The target is the sulfur carrier subunit of molybdopterin synthase from Chloroflexota, a small protein involved in making the molybdenum cofactor. Its site combines exposed hydrophobic side chains on strands and loops with a few polar and acidic ones, and the binder is an antibody Fv. All structures and changes in binding described here are predictions, not measurements.

Target sequence: MKVLLFATLKERAGAPRIDVRLDGATTVAAFRALVAAQHPTLGPLLPQALVAVNQEFAFEEDAISPTDEVAIFPPVSGG

Starting antibody: VH: EVKLVESGPELKKPGETVKISCKASGFTDTLYLMNWVKQAPGKGLKWMGWILSGSGITTYADDFKGRFAFSLETSASTAYLQINNLKNEDTATYFCARSGIRRGAMEYWGQGTTLTVSS VL: DIVMTQAPATLSVTPGDRVSLSCRASQSVSKLLYWYQQKSHESPRLLLKYISTLVSGIPSRFSGSGSGSDFTLTINSVEPEDVGMYYCQNKMIFSSTFGGGTKLEIK

Numbering runs sequentially along each chain, without an antibody numbering scheme. Antibody residues are marked heavy or light, and unmarked residues belong to the target. Each mutant is made from the incumbent, the best design so far, and compared with it.

Consider heavy leucine 52 to tryptophan, at a CDR-H2 position that rests against Leu50. Does it raise, lower or preserve predicted binding?

It lowers it. The mutant cannot be placed reliably on the target, so there are no new contacts to read. The indole may be too bulky for a space that suits leucine.

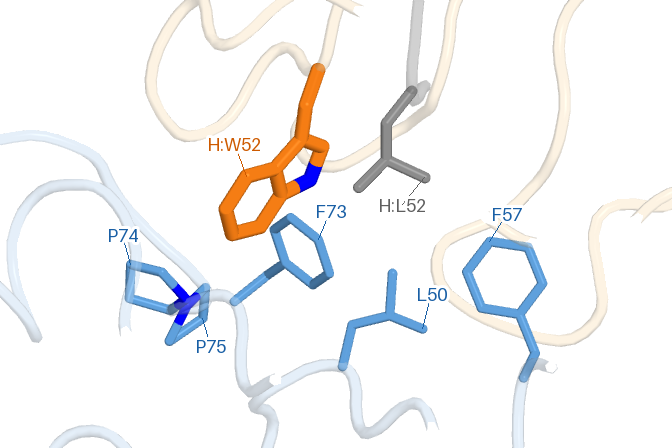
Heavy leucine 52 to tryptophan is shown near Leu50, Phe57 and Phe73, with the old side chain gray, the new one orange and target residues blue. Here and below, any dashes link polar atoms that lie close in one sampled model; the text follows the consensus of the predictions, so the two can differ.

What's the likely effect of heavy leucine 31 to tryptophan with heavy leucine 52 to glutamate, when both leucines touch Leu50?

Likely a large loss in binding. Again no dependable complex emerges. Extra bulk and a charge beside a hydrophobic residue are both plausible causes, and this pair cannot separate them.

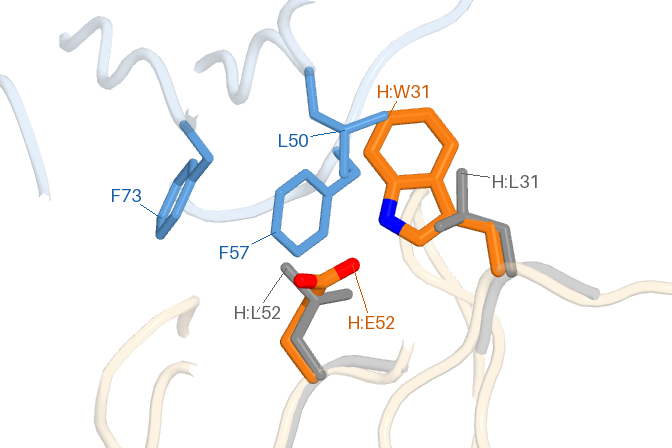
Heavy leucine 31 to tryptophan and heavy leucine 52 to glutamate are laid onto the earlier pose, near Leu50, Phe57 and Phe73.

Heavy Arg102 in CDR-H3 lies along Phe57, Ala58 and Phe59 and hydrogen bonds to the Ala58 backbone. With heavy arginine 102 to leucine, is the antibody predicted to hold on as well as before?

No, it is expected to hold on less well. Its placement becomes uncertain. Leucine lacks arginine's reach and polar tip, which may both matter here.

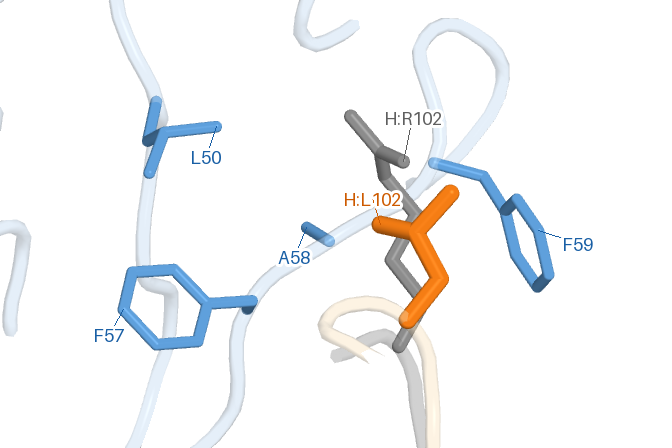
Heavy arginine 102 to leucine is shown with Leu50, Phe57, Ala58 and Phe59.

Consider light tyrosine 34 to aspartate with light tyrosine 50 to proline. The first tyrosine grazes Glu56, while the second leans on it and hydrogen bonds to it. Does predicted binding rise, fall or hold?

It holds about level, and the incumbent stays. Neither new residue keeps a consistent contact. Light Phe94 gains Ala71, and heavy Ser55 loses its backbone hydrogen bond to Ser77. These contacts do not explain why giving up the bond to Glu56 costs so little.

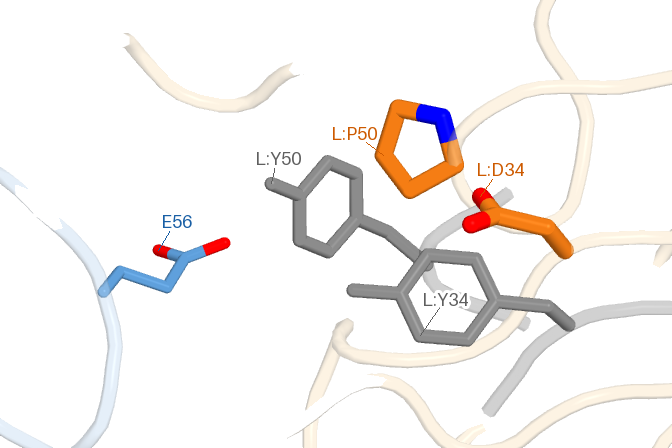
Light tyrosine 50 to proline and light tyrosine 34 to aspartate are shown beside Glu56.

What's the likely effect of heavy serine 55 to valine with light phenylalanine 94 to leucine? The serine makes a backbone hydrogen bond to Ser77, and the phenylalanine, in CDR-L3, meets Phe6 and Phe73.

Likely a gain in binding, and both replacements enter the incumbent. Heavy Val55 settles against Val76, while light Leu94 keeps Phe6 and lets go of Phe73. A new hydrophobic contact or an easier fit beside Phe6 could be responsible.

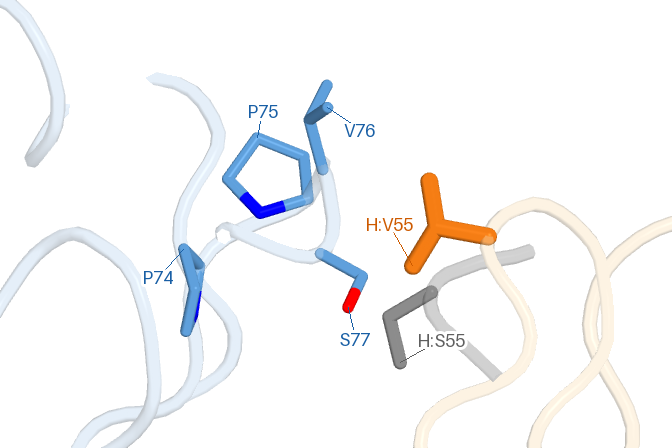
Heavy serine 55 to valine is shown with Pro74, Pro75, Val76 and Ser77.

Heavy Leu31 touches Leu50, and light Leu32 in CDR-L1 now touches Glu56. Is the mutant with heavy leucine 31 to phenylalanine and light leucine 32 to phenylalanine predicted to grip as well?

No, its predicted grip is weaker. Light Phe32 reaches Gln55 as well as Glu56, but heavy Phe31 finds no lasting partner. Heavy Arg102 also loses Phe57 and Ala58, including the hydrogen bond, so the larger rings may disturb the seating of CDR-H3.

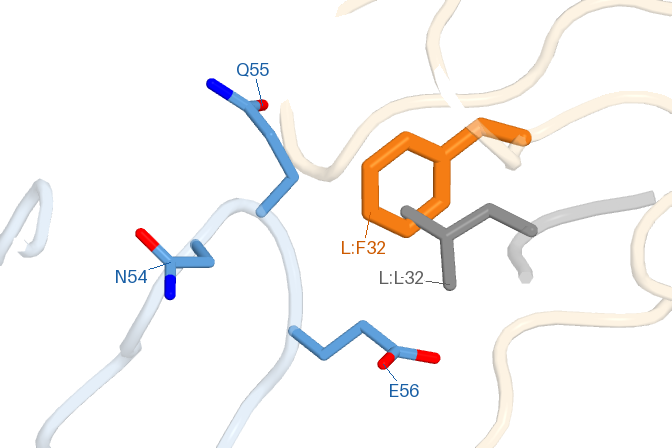
Light leucine 32 to phenylalanine is shown with Asn54, Gln55 and Glu56.

Consider light leucine 32 to asparagine alone, again replacing the side chain against Glu56. Does it raise, lower or preserve predicted binding?

It lowers it. The asparagine only brushes Asn54 and Gln55. Although these neighbors are polar, leucine's fit against the Glu56 side chain seems more useful than an amide with no clear bonding partner.

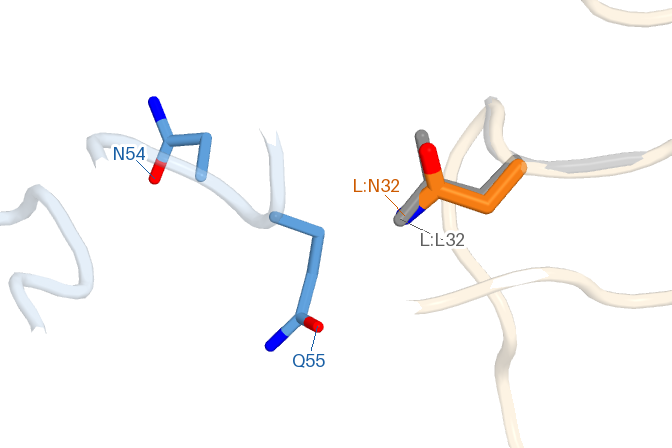
Light leucine 32 to asparagine is shown near Asn54 and Gln55, with the old binder laid onto the new pose.

What's the likely effect of heavy leucine 31 to proline with light leucine 32 to glutamate, replacing the residues against Leu50 and Glu56 respectively?

Likely a large loss in binding. The mutant has no trustworthy position on the target. The glutamate could be repelled by Glu56, and the proline could distort CDR-H1.

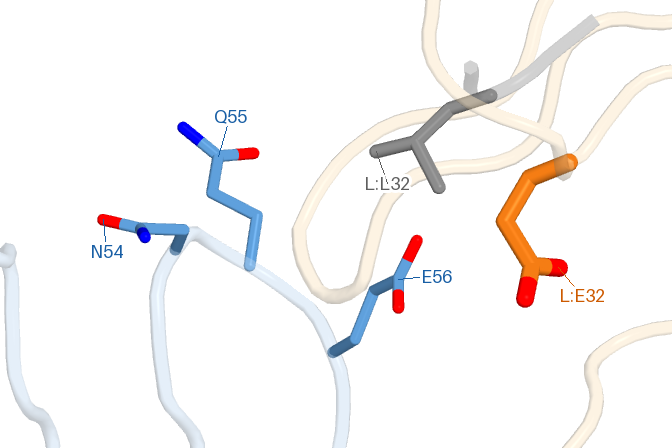
Light leucine 32 to glutamate is shown with Asn54, Gln55 and Glu56.

Light Leu94 sits against Phe6. After light leucine 94 to tyrosine, is the antibody expected to hold on as well?

No, it is predicted to hold on far less well. The tyrosine touches Leu4, Phe6, Gln55 and Phe73, and light Ile93 gains Glu56. However, heavy Arg102 loses its packing against Ala58, and heavy Arg103 loses both Phe59 and its salt bridge to Asp62. The larger side chain appears to gain local contacts by prying CDR-H3 away.

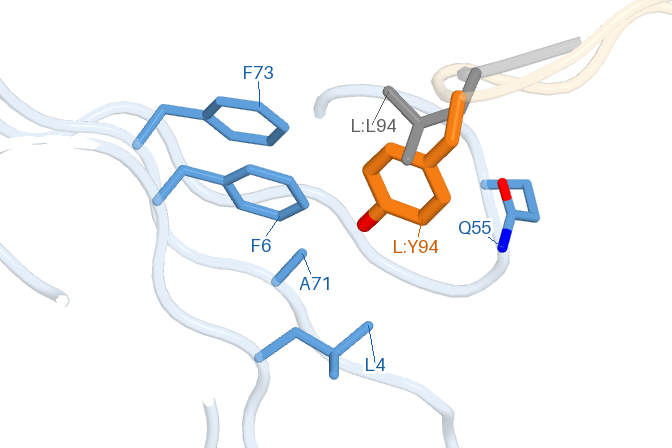
Light leucine 94 to tyrosine is shown with Leu4, Phe6, Gln55, Ala71 and Phe73.

Consider light isoleucine 93 to leucine. The isoleucine nestles among Gln55, Phe57 and Phe73, and its backbone hydrogen bonds to that of Gln55. Does predicted binding rise, fall or hold?

It rises, and this mutant becomes the incumbent. Leucine keeps those contacts, reaches Ala52 and adds backbone hydrogen bonding to Gln55. Branching farther from the backbone probably lets it fill this hydrophobic hollow better.

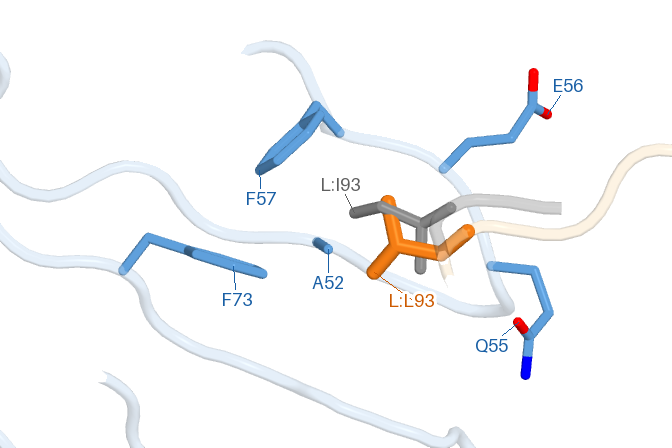
Light isoleucine 93 to leucine is shown with Ala52, Gln55, Glu56, Phe57 and Phe73.

What's the likely effect of heavy leucine 33 to phenylalanine with light leucine 93 to glutamate? Both leucines touch Phe57, and the light one also meets Ala52, Gln55 and Phe73.

Likely a large loss in binding. No reliable complex is found. Burying a carboxylate among hydrophobic residues is usually costly, though crowding by the new ring could also contribute.

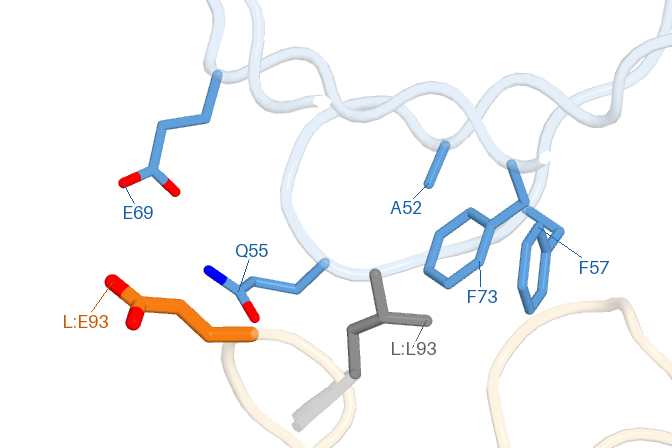
Light leucine 93 to glutamate is laid onto the earlier pose, near Ala52, Gln55, Phe57 and Phe73.

Heavy Trp50 rests on Phe73, and heavy Gly54 skims Val76 and Ser77. With heavy tryptophan 50 to leucine and heavy glycine 54 to isoleucine, is the predicted hold as good?

No, it is much weaker. Heavy Ile54 meets Val76, but heavy Leu50 has no stable contact. Despite some gains elsewhere, heavy Leu52 leaves Leu50, heavy Ile57 leaves Pro74 and heavy Arg102 leaves Phe57. Losing either the broad ring or the flexible glycine may reshape CDR-H2.

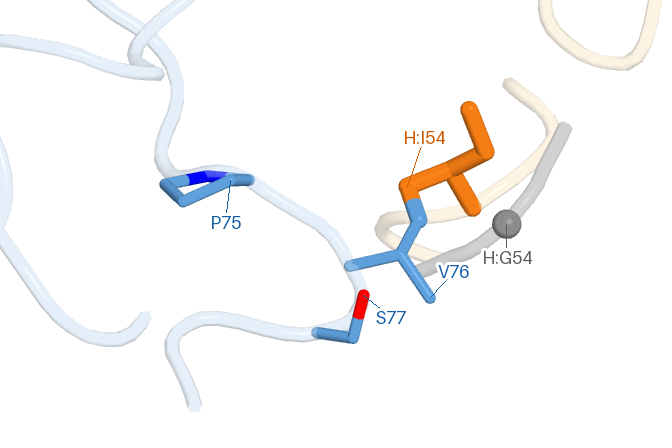
Heavy glycine 54 to isoleucine is shown with Pro75, Val76 and Ser77.

Consider heavy isoleucine 101 to threonine with light tyrosine 50 to phenylalanine. The isoleucine touches Phe57, and the tyrosine lies against Glu56 and hydrogen bonds to it. Is predicted binding raised, lowered or preserved?

It is lowered sharply. The threonine keeps Phe57 and adds a backbone hydrogen bond to it, but light Phe50 disengages and the antibody shifts. Heavy Arg102 trades Ala58 for a salt bridge to Asp62. The shift may cost more than the new bonds return.

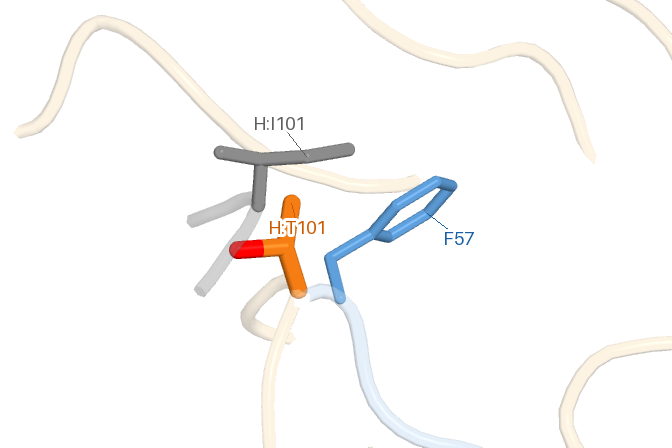
Heavy isoleucine 101 to threonine is shown beside Phe57.

What's the likely effect of heavy arginine 102 to lysine with light leucine 32 to isoleucine? The arginine spans Phe57 to Phe59 and bonds to the Ala58 backbone, while the leucine touches Glu56.

Likely a large loss in binding. The lysine keeps only Phe59 and forms a salt bridge with Asp62, while the isoleucine hardly reaches Glu56. Other contacts rearrange, with heavy Arg103 losing Phe59. Preserving charge and hydrophobicity seems insufficient when the shapes change, though neither replacement can be singled out.

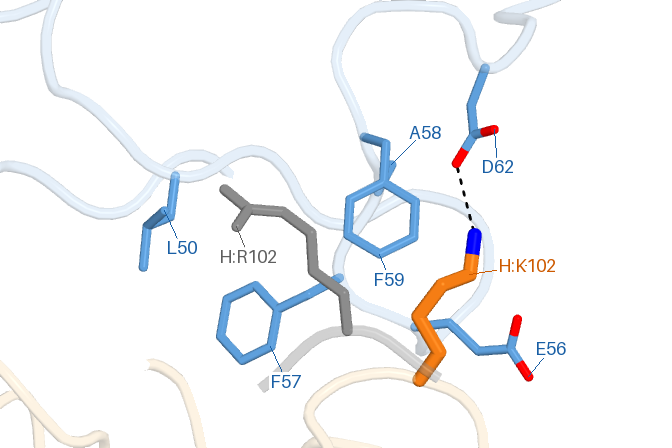
Heavy arginine 102 to lysine is shown with Phe57, Ala58, Phe59 and Asp62.

Is the mutant with heavy isoleucine 101 to threonine and light leucine 32 to tyrosine predicted to hold on as well, given that the old residues touch Phe57 and Glu56 respectively?

No, it is expected to hold on less well. The tyrosine lies against Gln55 and Glu56 and hydrogen bonds to the Asn54 backbone, but the threonine makes no persistent contact, and heavy Leu31 loses a contact with Val76. Reduced hydrophobic cover on Phe57 may outweigh the added bond.

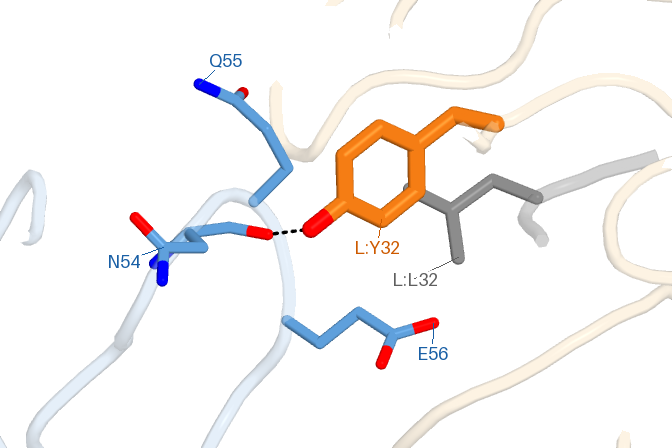
Light leucine 32 to tyrosine is shown with Asn54, Gln55 and Glu56.

Consider heavy valine 55 to serine with heavy isoleucine 101 to leucine, where the valine touches Val76 and the isoleucine Phe57. Does predicted binding rise, fall or hold?

It rises, and both replacements are carried forward. The restored serine only grazes Pro75, Val76 and Ser77, while heavy Leu101 bridges Leu50 and Phe57. That bridge is the likelier source of the gain, although it is not tested alone.

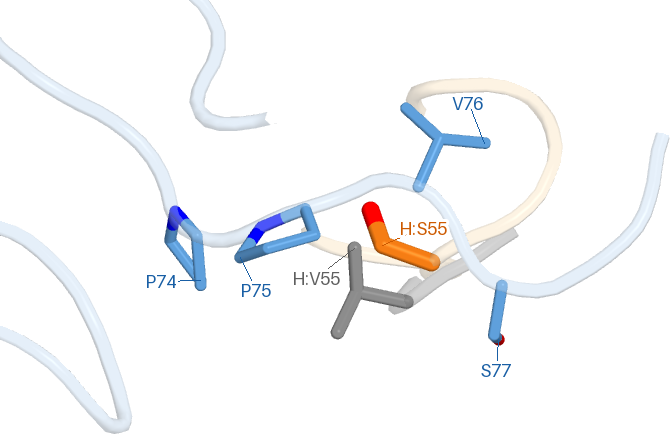
Heavy valine 55 to serine is shown with Pro74, Pro75, Val76 and Ser77.

What's the likely effect of heavy arginine 102 to leucine in this incumbent, where the arginine still spans Phe57 to Phe59 and bonds to the Ala58 backbone?

Likely a large loss in binding. The new leucine takes over Leu50 and Phe57, heavy Leu101 loses both, and the arginine's contacts with Ala58 and Phe59 disappear. It seems to compete with its neighbor while leaving the arginine's job undone.

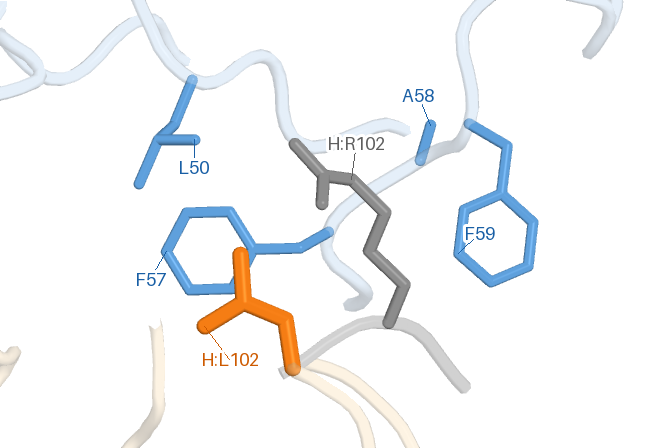
Heavy arginine 102 to leucine is shown with Leu50, Phe57, Ala58 and Phe59.

Light Tyr50 still lies against Glu56 and hydrogen bonds to it. With light tyrosine 50 to phenylalanine alone, is the predicted hold as good?

No, it is far weaker. The ring loses Glu56 and the antibody shifts. Despite new contacts elsewhere, heavy Leu33 and heavy Arg102 leave Phe57, and heavy Leu101 leaves Leu50. The hydroxyl probably helps anchor the ring, yet the earlier mutant pairing proline here with light Asp34 fares about as well as its parent, so the bond is not always required.

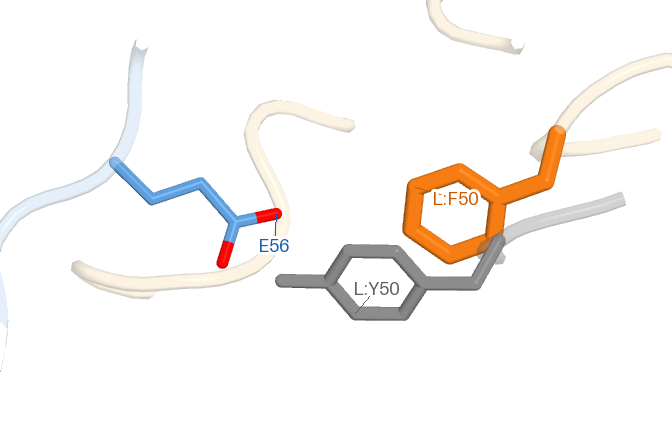
Light tyrosine 50 to phenylalanine is shown beside Glu56.

The best design is the last incumbent, with a confidently modeled interface and far better predicted binding than the start. It carries heavy isoleucine 101 to leucine, light isoleucine 93 to leucine and light phenylalanine 94 to leucine, with heavy position 55 back at serine.

Final antibody: VH: EVKLVESGPELKKPGETVKISCKASGFTDTLYLMNWVKQAPGKGLKWMGWILSGSGITTYADDFKGRFAFSLETSASTAYLQINNLKNEDTATYFCARSGLRRGAMEYWGQGTTLTVSS VL: DIVMTQAPATLSVTPGDRVSLSCRASQSVSKLLYWYQQKSHESPRLLLKYISTLVSGIPSRFSGSGSGSDFTLTINSVEPEDVGMYYCQNKMLLSSTFGGGTKLEIK

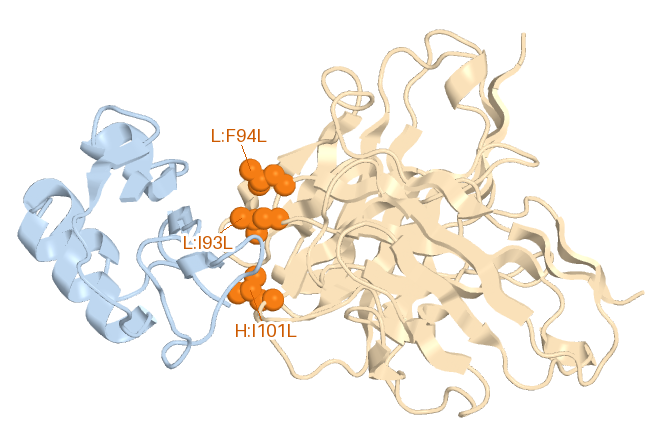
The final complex is shown with the target pale blue, the binder pale orange and side chains that differ from the start as orange spheres.

What does this target want from a binder?

The predictions favor closely fitting hydrophobic side chains around Leu50, Phe57 and Phe73. Leucine suits light 93, where it reaches Ala52 while its backbone bonds to Gln55. It also suits heavy 101 across Leu50 and Phe57, heavy 52 on Leu50, heavy 33 on Phe57 and light 94 on Phe6. Heavy Trp50 and heavy Ile57 complete the cover of Phe73.

At the polar edge, they favor arginine at heavy 102 for the Ala58 backbone and at heavy 103 for Asp62, with light Tyr50 and light Leu32 against Glu56. They weigh against tryptophan at heavy 52, tyrosine at light 94, leucine at heavy 102 and phenylalanine or asparagine at light 50 and light 32 respectively. Glutamate in the hydrophobic patch or at light 32 also looks unfavorable, though it is tested only in pairs. Extra contacts tend not to pay when they come with CDR-H3 losing its seat.